# Fitting a minibinder to a glutathione S-transferase family protein

The binder covers a mixed surface of helices and loops on its target, a glutathione S-transferase family protein from an Alphaproteobacteria bacterium. Nonpolar patches lie here among charged side chains and exposed backbone groups.

Target sequence: MIMMMLIARQRGTMMARHDNQRDERTAMELYTAGTGNGQRAAIAVNECGVACTMHVLNLAQGDQRKPDYLKINPTARIPTLIDPDGPGGQKLTLIQSWAILYYLAEKTGKLIPSDPAARARTYQWLGEAASDMAPTAQNIFFLGNRMPEKVPQSAIKFYEDRLVTQFRAADDQLARTPYLTGSEISIADLGLYPIYAGRKALIDGAGLSHVTAWGDRVGARPGVQKGMKLES

Starting minibinder, 74 residues: SFRAKVLKAIEEFLEEYGNFEFAKKLAEKKLKKLKKSGSSSDDEQFVQNIIKQIDNLDDLDEVSESILLKALRN

Folding the sequences together gives this model.
């Protein structure tokens, strides 16, 4: 009885809000760009299904360094999430793509397993992705693209081999489960995916067939595809 | 034109070497020659904008050279 009354009132409230511009202004805002970190946050927005205005910055033109953006994120980096209805009903401005991913999943109750062991494994894989795999991939980019002098090819290969070794651990897990933490997709998979996609040729070329199959599964999701195609 | 020649040289350099800092050094060398010759301020600004775009992308993980090339063509 009470549940049916609550559902009816909730439906009535939703219909009254559909034409209200104020509902659009209470939507979250994401400031992002087509980098791996920006894509991770956009994927999180899409896969958690939150109402969000997407602001795609032109990084080459320095949009991240303009005064209006620096007031939002003084580090001059993307992504940045603004949730107007954060914890305690307070506005939250949140930086770090990994934190944004976790925050949105927790807020919506999606993409984090409720089982305590599976939940712990989700955090384990997020830690592996954020603290080990992401910095390794970044060093391949820096050595290959941003050093002021030529580096030996062996220095680049060292980090490439390191990244492949890190993905071999994921391949071993994905030989047993379709996703990192089991039968269902989680924020661990969504967090890691942009790192895989950014180094797809290297990782597929290493013969990590379970990672490749997993990358095809995750990459086929509409929310992932939309988040990977950010243009300013 | 001068601008087309500069853009082509930078694009060819990036395609061959893939290194943003080397491309920036090439643009800086061209800028130094322009300032020494007293060339137009528009040509100097064009080359300065190339350097600025490369610098604006220097802190990005996984940024491909295609993103830089697309930006240079705007």
């Amino acid at each position: 009885m009470i549940m049916m009354m609550l559902i009816a009132r909730q439906r009535g409230t939703m219909m009254a809000r559909h034409d209200n511009q104020r509902d659009e202004r209470t939507a979250m805002e994401l400031y992002t760009a087509g980098t791996g970190n920006g894509q991770r946050a956009a994927i999180a927005v899409n896969e958690c299904g939150v109402a969000c205005t997407m602001h795609v910055l032109n990084l080459a033109q320095g949009d991240q360094r303009k005064p209006d953006y620096l007031k939002i994120n003084p580090t001059a980096r993307i992504p940045t999430l603004i949730d107007p209805d954060g914890p305690g009903g307070q506005k939250l401005t949140l930086i770090q793509s990994w934190a944004i991913l976790y925050y949105l999943a927790e807020k919506t109750g999606k993409l984090i397993p409720s089982d305590p062991a599976a939940r712990a494994r989700t955090y384990q894989w997020l830690g592996e992705a954020a603290s080990d795999m992401a910095p390794t991939a970044q060093n391949i980019f820096f050595l290959g693209n941003r050093m002021p002098e030529k580096v030996p090819q062996s220095a680049i290969k060292f980090y490439e081999d390191r990244l492949v070794t890190q993905f071999r651990a994921a391949d071993d897990q994905l030989a047993r489960t379709p996703y990192l933490t089991g039968s269902e997709i989680s924020i661990a998979d969504l967090g890691l995916y942009p790192i895989y996609a950014g180094r797809k040729a290297l990782i597929d070329g290493a013969g990590l067939s379970h990672v490749t199959a997993w990358g095809d599964r995750v990459g086929a999701r509409p929310g992932v595809q939309k988040g990977m195609k950010l243009e300013s | 034109s001068f601008r087309a020649k500069v853009l082509k040289a930078i694009e060819e350099f990036l395609e061959e070497y893939g290194n943003f800092e080397f491309a920036k050094k090439l643009a800086e060398k061209k800028l130094k020659k322009l300032k020494k010759s007293g060339s137009s301020s528009d040509d100097e600004q064009f080359v300065q904008n190339i350097i600025k775009q490369i610098d604006n992308l220097d802190d990005l993980d996984e940024v491909s050279e295609s993103i830089l090339l697309k930006a240079l063509r705007n």

At the outset, binder helix 2 and the loop before it lie along target residues N145 to K150. The end of binder helix 3 and the following loop cover target L59 to R65 and reach target R77, while K70 in binder helix 4 pairs with target E231.

All structures and binding effects here are computed predictions, not measurements. Each candidate is made from, and compared with, the best design so far, called the parent.

## 1. Y17->E + D59->P

In silico, Y17->E + D59->P should raise affinity for the target. In binder helix 1, Y17 has no steady partner, whereas glutamate forms a salt bridge with target K150. In the binder loop between helices 3 and 4, D59 gives up its salt bridge with target R77, and proline rests against target F142 and R146. Nearby, binder L60 reaches target F142 and binder D61 hydrogen-bonds to target T35 and N37, although binder D58 loses its salt bridge with target R65.

Both the new charge pair and a stiffer, better-packed loop could help, and their effects cannot be separated. This candidate becomes the parent.

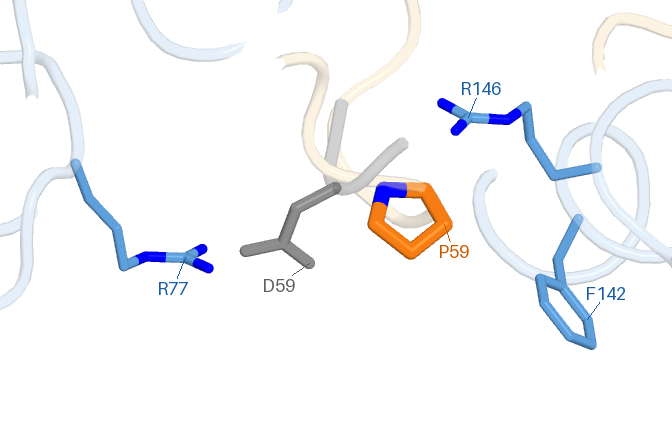
D59->P beside target R77, F142 and R146, with the old side chain gray, the new one orange and target residues blue. Dashes in these pictures mark polar contacts in a single prediction; a bond that most other predictions lack is treated as absent in the text.

## 2. I67->Q

For I67->Q, the predicted outcome is a gain of affinity. Isoleucine in binder helix 4 only grazes target G34, while glutamine hydrogen-bonds to that residue's backbone. Glycine offers no side chain to pack against, so an amide that engages its main chain is plausibly the better partner. The substitution is kept.

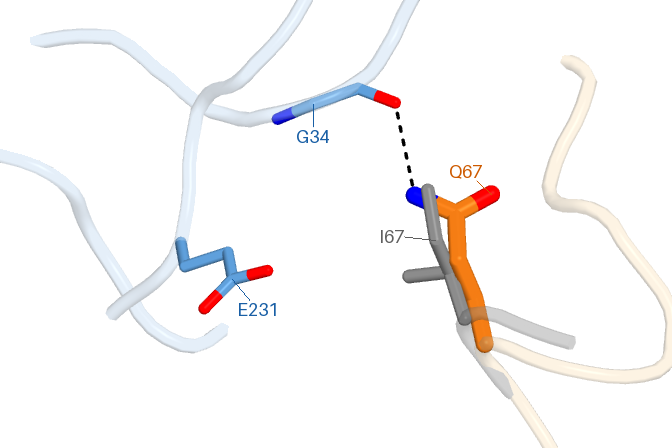
I67->Q with target G34 and E231.

## 3. F20->T

Predicted affinity for the F20->T variant goes down sharply. At the start of binder helix 2, F20 lies against target F141 and R146, and its backbone hydrogen-bonds to that of target N145. With threonine, the binder cannot be placed reliably, so its contacts are unknown. A small, branched, polar side chain probably cannot replace the ring's broad packing surface. The parent stays.

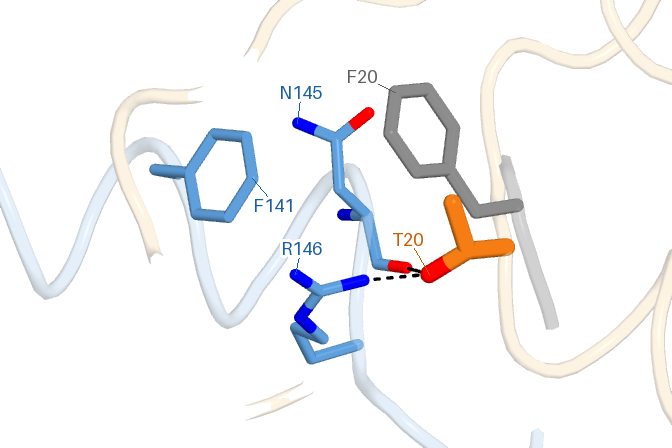
F20->T with target F141, N145 and R146.

## 4. E62->F

When E62->F is applied, binding is predicted to remain about the same. In the binder loop before helix 4, glutamate touches target F141 and forms a salt bridge with target R199. Phenylalanine keeps the former contact and trades the latter for packing against target G198, while binder N56 loses touch with target G62. The added nonpolar contact may roughly offset these losses. The substitution is not kept.

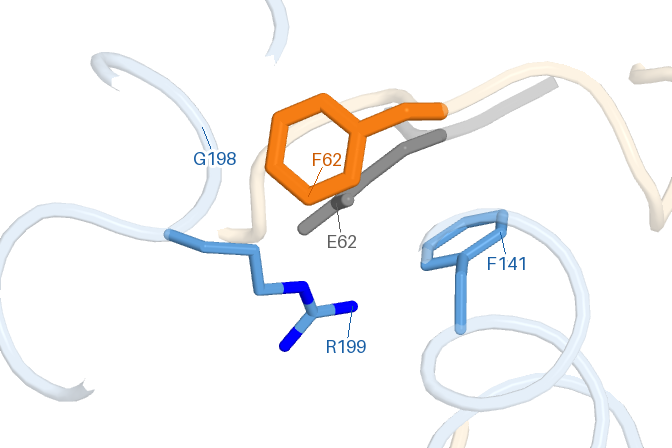
E62->F with target F141, G198 and R199.

## 5. F20->W + L57->E

In silico, F20->W + L57->E should greatly lower affinity. In the parent, binder F20 rests on target F141 and R146. Binder loop residue L57 covers target L59 and A60, and its backbone hydrogen-bonds to target R146. No trustworthy bound arrangement emerges for the candidate.

Tryptophan may be too bulky, or glutamate may pay a price for shedding water against a nonpolar patch. Either could be responsible, and neither is carried forward.

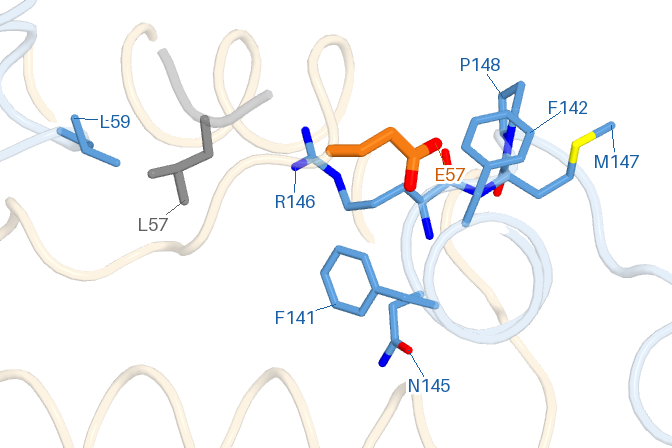
L57->E, with the variant laid onto the parent's pose, near target L59, F141, F142 and N145 to P148.

## 6. F20->S

For F20->S, the predicted outcome is a large loss of affinity. Serine removes the ring that meets target F141 and R146, and the binder's position becomes uncertain. Like threonine, serine could in principle keep the backbone hydrogen bond to target N145, which suggests that the phenylalanine side chain helps seat this segment. The parent is unchanged.

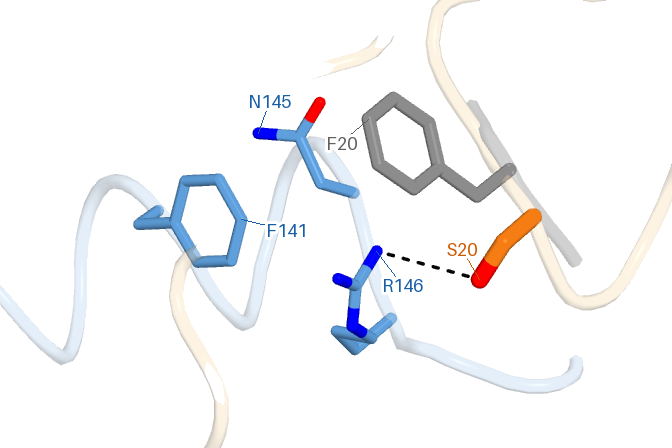
F20->S with target F141, N145 and R146.

## 7. Q53->G

Predicted affinity for the Q53->G variant stays about the same. Glutamine in binder helix 3 leans on target A60, which glycine hardly reaches. Elsewhere, the backbone of binder A71 gains a hydrogen bond to target N58, and binder N56 loses contact with target G62. The glutamine's packing seems either modest in value or offset by the new bond. The parent keeps Q53.

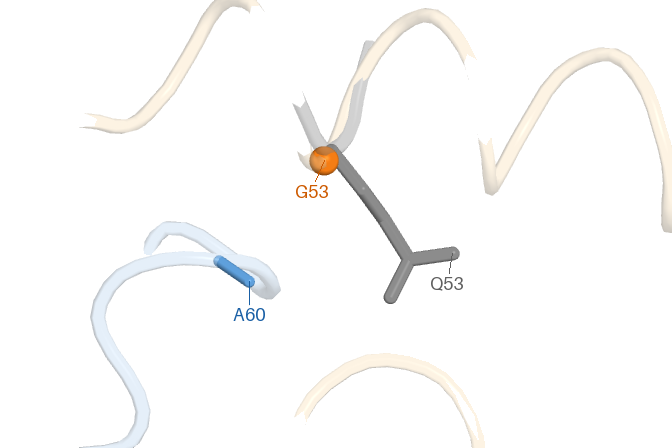
Q53->G with target A60.

## 8. E21->R + Q67->M

When E21->R + Q67->M is applied, binding is expected to weaken greatly. E21 in binder helix 2 lies along target R146, M147 and P148 and forms a salt bridge with that arginine. Binder Q67 hydrogen-bonds to the backbone of target G34.

The candidate has no dependable modeled placement, so we can reason only from chemistry. Arginine brings like charges together, and methionine cannot reproduce the amide's hydrogen bond. The loss cannot be assigned to either alone, and both are dropped.

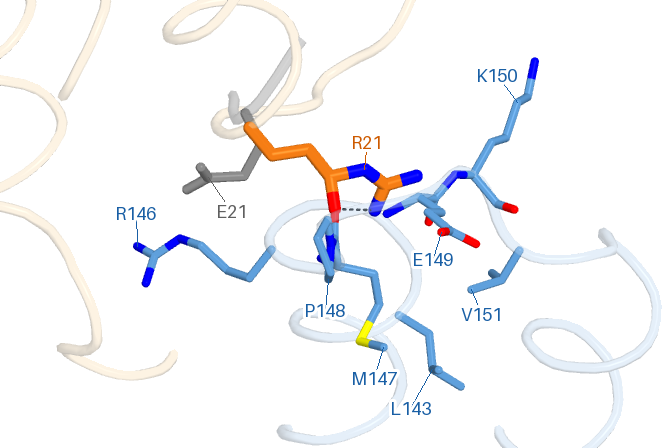
E21->R with target L143 and R146 to V151.

## 9. L60->V + A71->S

In silico, L60->V + A71->S should raise affinity. Leucine in the binder loop contacts target F142. The shorter valine keeps that contact, adds target R77 and makes a backbone hydrogen bond to target Q138. In binder helix 4, alanine merely brushes target A60, whereas serine hydrogen-bonds to target Q61.

Neighboring contacts change too: binder D61 and V63 now meet target L59, and binder E62 meets target Q138. In exchange, binder F20 leaves target F141, and hydrogen bonds from binder I54 to target R146 and from binder N56 to target R65 disappear. A closer-fitting loop, the new hydroxyl or both may explain the gain. This candidate becomes the parent.

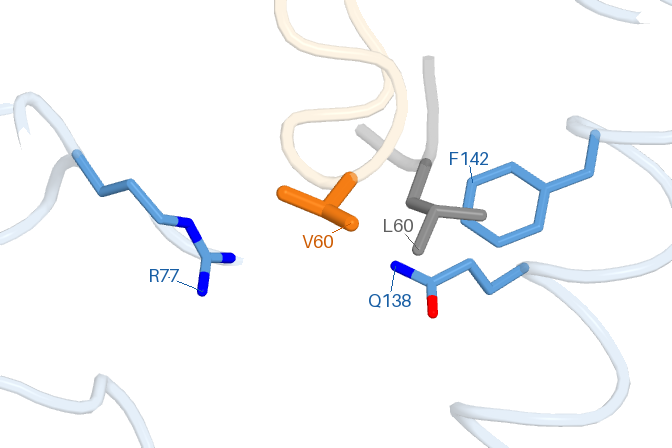
L60->V with target R77, Q138 and F142.

## 10. P59->Y

For P59->Y, the predicted outcome is a large loss of affinity. The binder's proline sits against target F142 and R146, but tyrosine lies against target R77 instead. Binder V60 loses target R77 and F142, and binder D61 loses target L59. Because this single substitution also disturbs its neighbors, proline's compact ring and restricted backbone probably support the fit of the loop. The parent stays.

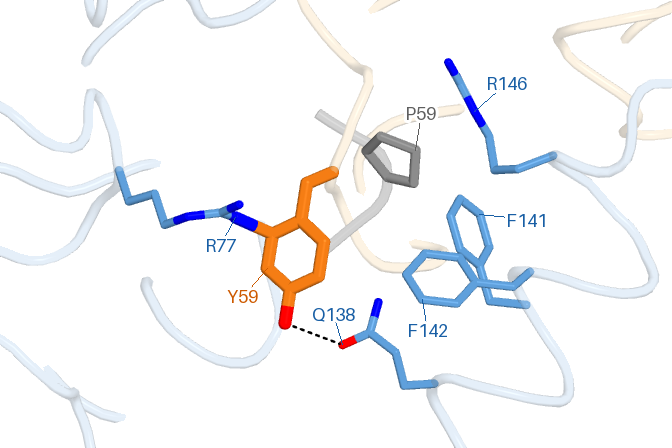
P59->Y with target R77, Q138, F141, F142 and R146.

## 11. F20->P

Predicted affinity for the F20->P variant falls steeply. In this parent, binder F20 contacts target R146 and retains its backbone hydrogen bond with target N145. The candidate's binding geometry is unresolved. Proline removes both the aromatic ring and the backbone NH, so packing and hydrogen bonding could each suffer. The substitution is discarded.

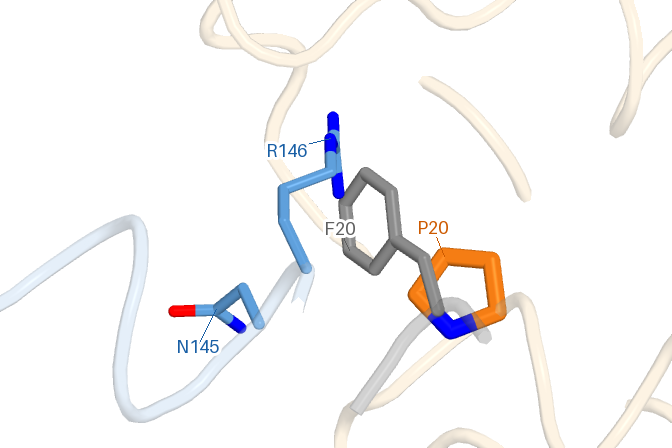
F20->P with target N145 and R146.

## 12. F22->L

When F22->L is applied, binding is predicted to strengthen. Phenylalanine in binder helix 2 touches target P148, E149 and K150, while leucine keeps only the contacts with E149 and K150. Nothing new forms, so the contacts do not explain the gain. A smaller side chain that favors helices may simply sit more comfortably beside this target loop. This candidate becomes the parent.

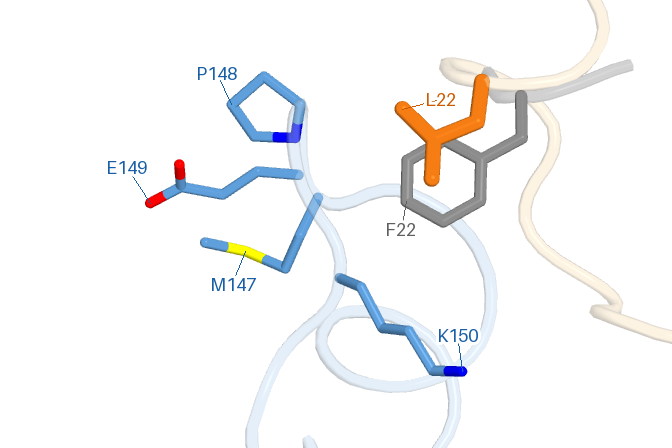
F22->L with target M147, P148, E149 and K150.

## 13. K52->M + P59->E

In silico, K52->M + P59->E should lower affinity substantially. Position 52 in binder helix 3 scarcely reaches target A60 with either side chain. At binder position 59, glutamate gives up the packing against target F142 and R146 and finds no stable partner. Binder E62 loses target Q138, and binder V63 loses target L59.

Some contacts appear, including binder F20 with target F141 and binder N56 with target R65, but apparently do not compensate. A disturbed loop is a plausible cause, though K52->M may also contribute. Neither substitution is kept.

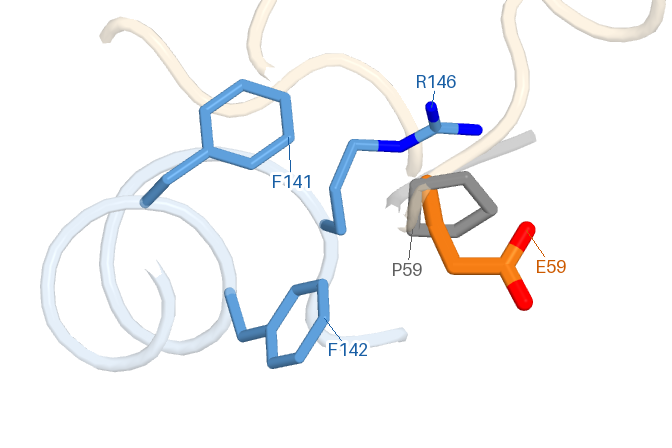
P59->E with target F141, F142 and R146.

## 14. F20->K

For F20->K, the predicted outcome is a severe loss of affinity. Binder F20 now nestles against both target N145 and R146, with its backbone hydrogen bond intact. Lysine leaves the complex without a reliable model. Repulsion from target R146 is possible, but uncharged replacements also fare badly, so loss of the phenyl ring's fit is the simpler inference. The parent stays.

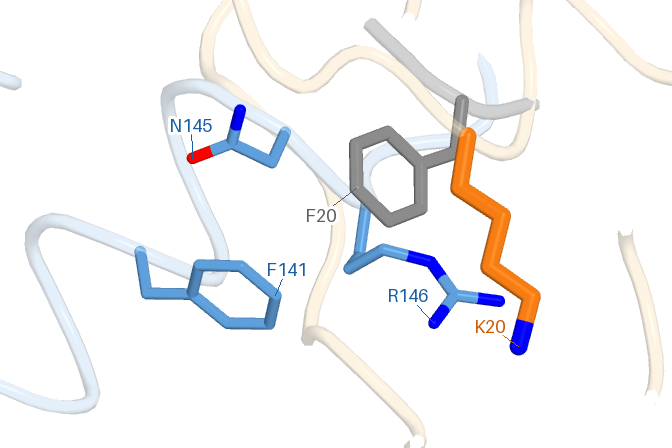
F20->K, with the variant laid onto the parent's pose, near target F141, N145 and R146.

## 15. E21->L + Q53->M

Predicted affinity for the E21->L + Q53->M variant drops sharply. Leucine at binder position 21 still touches target R146 but loses the salt bridge and the contacts with target M147 and P148. Methionine at binder position 53 stays against target A60 but lacks the hydrogen bond that glutamine now makes to target Q61. The salt bridge between binder D61 and target R77 also goes.

Both substitutions replace a polar interaction with nonpolar contact alone, and either may be costly. Both are dropped.

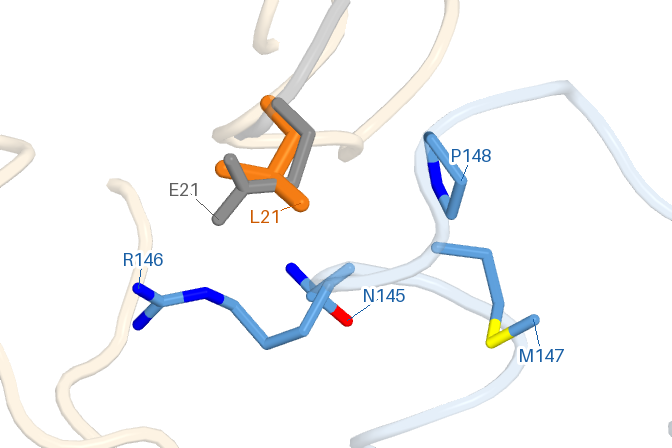
E21->L with target N145, R146, M147 and P148.

## 16. E21->K

When E21->K is applied, binding is expected to weaken greatly. The binder's lysine still lies along target R146, M147 and P148, but a positive charge now faces the arginine and the salt bridge is gone. Among other shifts, binder P59 loses target F142 and binder N19 gains target N145.

This candidate isolates position 21. Its packing partners survive, so the negative charge is probably what matters, a reading consistent with the paired arginine and leucine substitutions. The parent keeps E21.

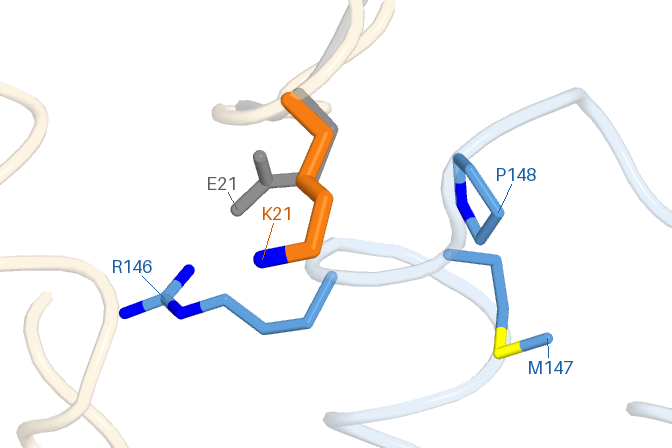
E21->K with target R146, M147 and P148.

## 17. E17->Y + P59->D

In silico, E17->Y + P59->D should greatly lower affinity. Both binder positions return to their starting residues. Tyrosine touches target K150 without pairing with its charge, and aspartate regains the salt bridge to target R77 at the expense of packing against target F142 and R146. Binder L57 also loses its backbone hydrogen bond to target R146.

The glutamate and proline pair thus remains favored in this altered background, though their shares are still unresolved. The parent stays.

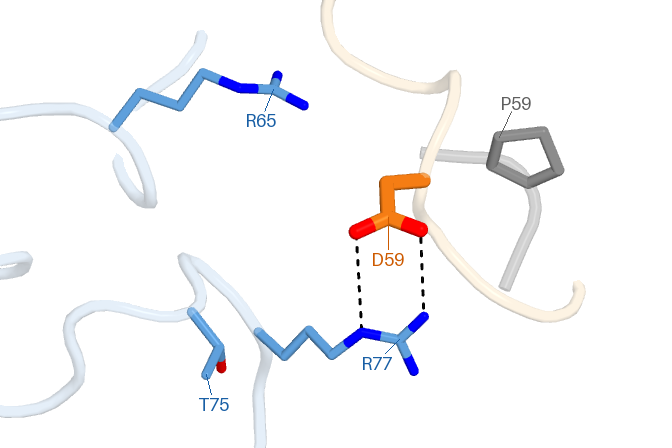
P59->D, with the parent laid onto the new pose, near target R65, T75 and R77.

## 18. K52->H

For K52->H, the predicted outcome is a large loss of affinity. Lysine and histidine in binder helix 3 both make only glancing contact with target A60, so local contacts do not explain it. Farther away, target R77 loses its packing with binder V60 and its salt bridge with binder D61, suggesting an indirect effect on the loop. This sensitivity also cautions against blaming candidate 13 entirely on P59->E. The substitution is not kept.

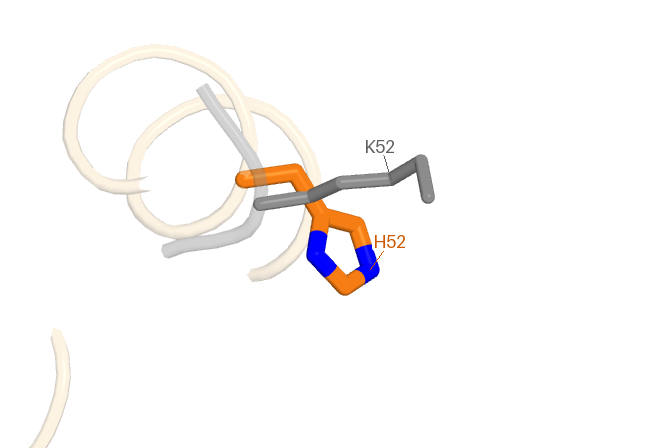
K52->H, with no target residue close enough to be drawn.

## What this target wants from a binder

The best design is candidate 12, which carries Y17->E + F22->L + D59->P + L60->V + I67->Q + A71->S. It is predicted to bind far better than the starting design, and its interface is modeled with confidence.

Final sequence: SFRAKVLKAIEEFLEEEGNFELAKKLAEKKLKKLKKSGSSSDDEQFVQNIIKQIDNLDPVDEVSESQLLKSLRN

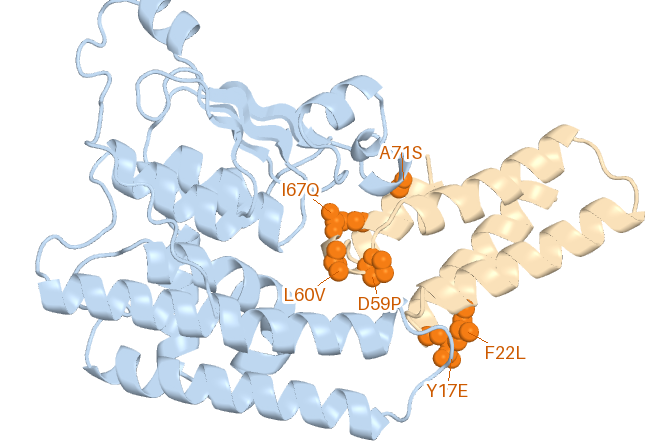
The whole final complex, with the target pale blue, the binder pale orange and side chains that differ from the start as orange spheres.

Along target N145 to K150, the predictions favor phenylalanine at binder position 20 and glutamate at 21, both meeting target R146. They prefer leucine to phenylalanine at binder position 22. Glutamate at 17 complements target K150, though it is tested only together with position 59.

In the binder's central loop, they favor proline at 59 against target F142 and R146, flanked by nonpolar L57 and V60. In binder helix 4, they favor hydrogen-bonding side chains: glutamine at 67 for the backbone of target G34, and serine at 71 for target Q61. The credit for binder V60 and S71 is shared.

The predictions argue against replacing binder F20, placing a positive charge at 21, exchanging P59 for a bulky or acidic residue, or putting histidine at 52. E62->F and Q53->G appear tolerated in the parents where they are tried, but bring no predicted benefit.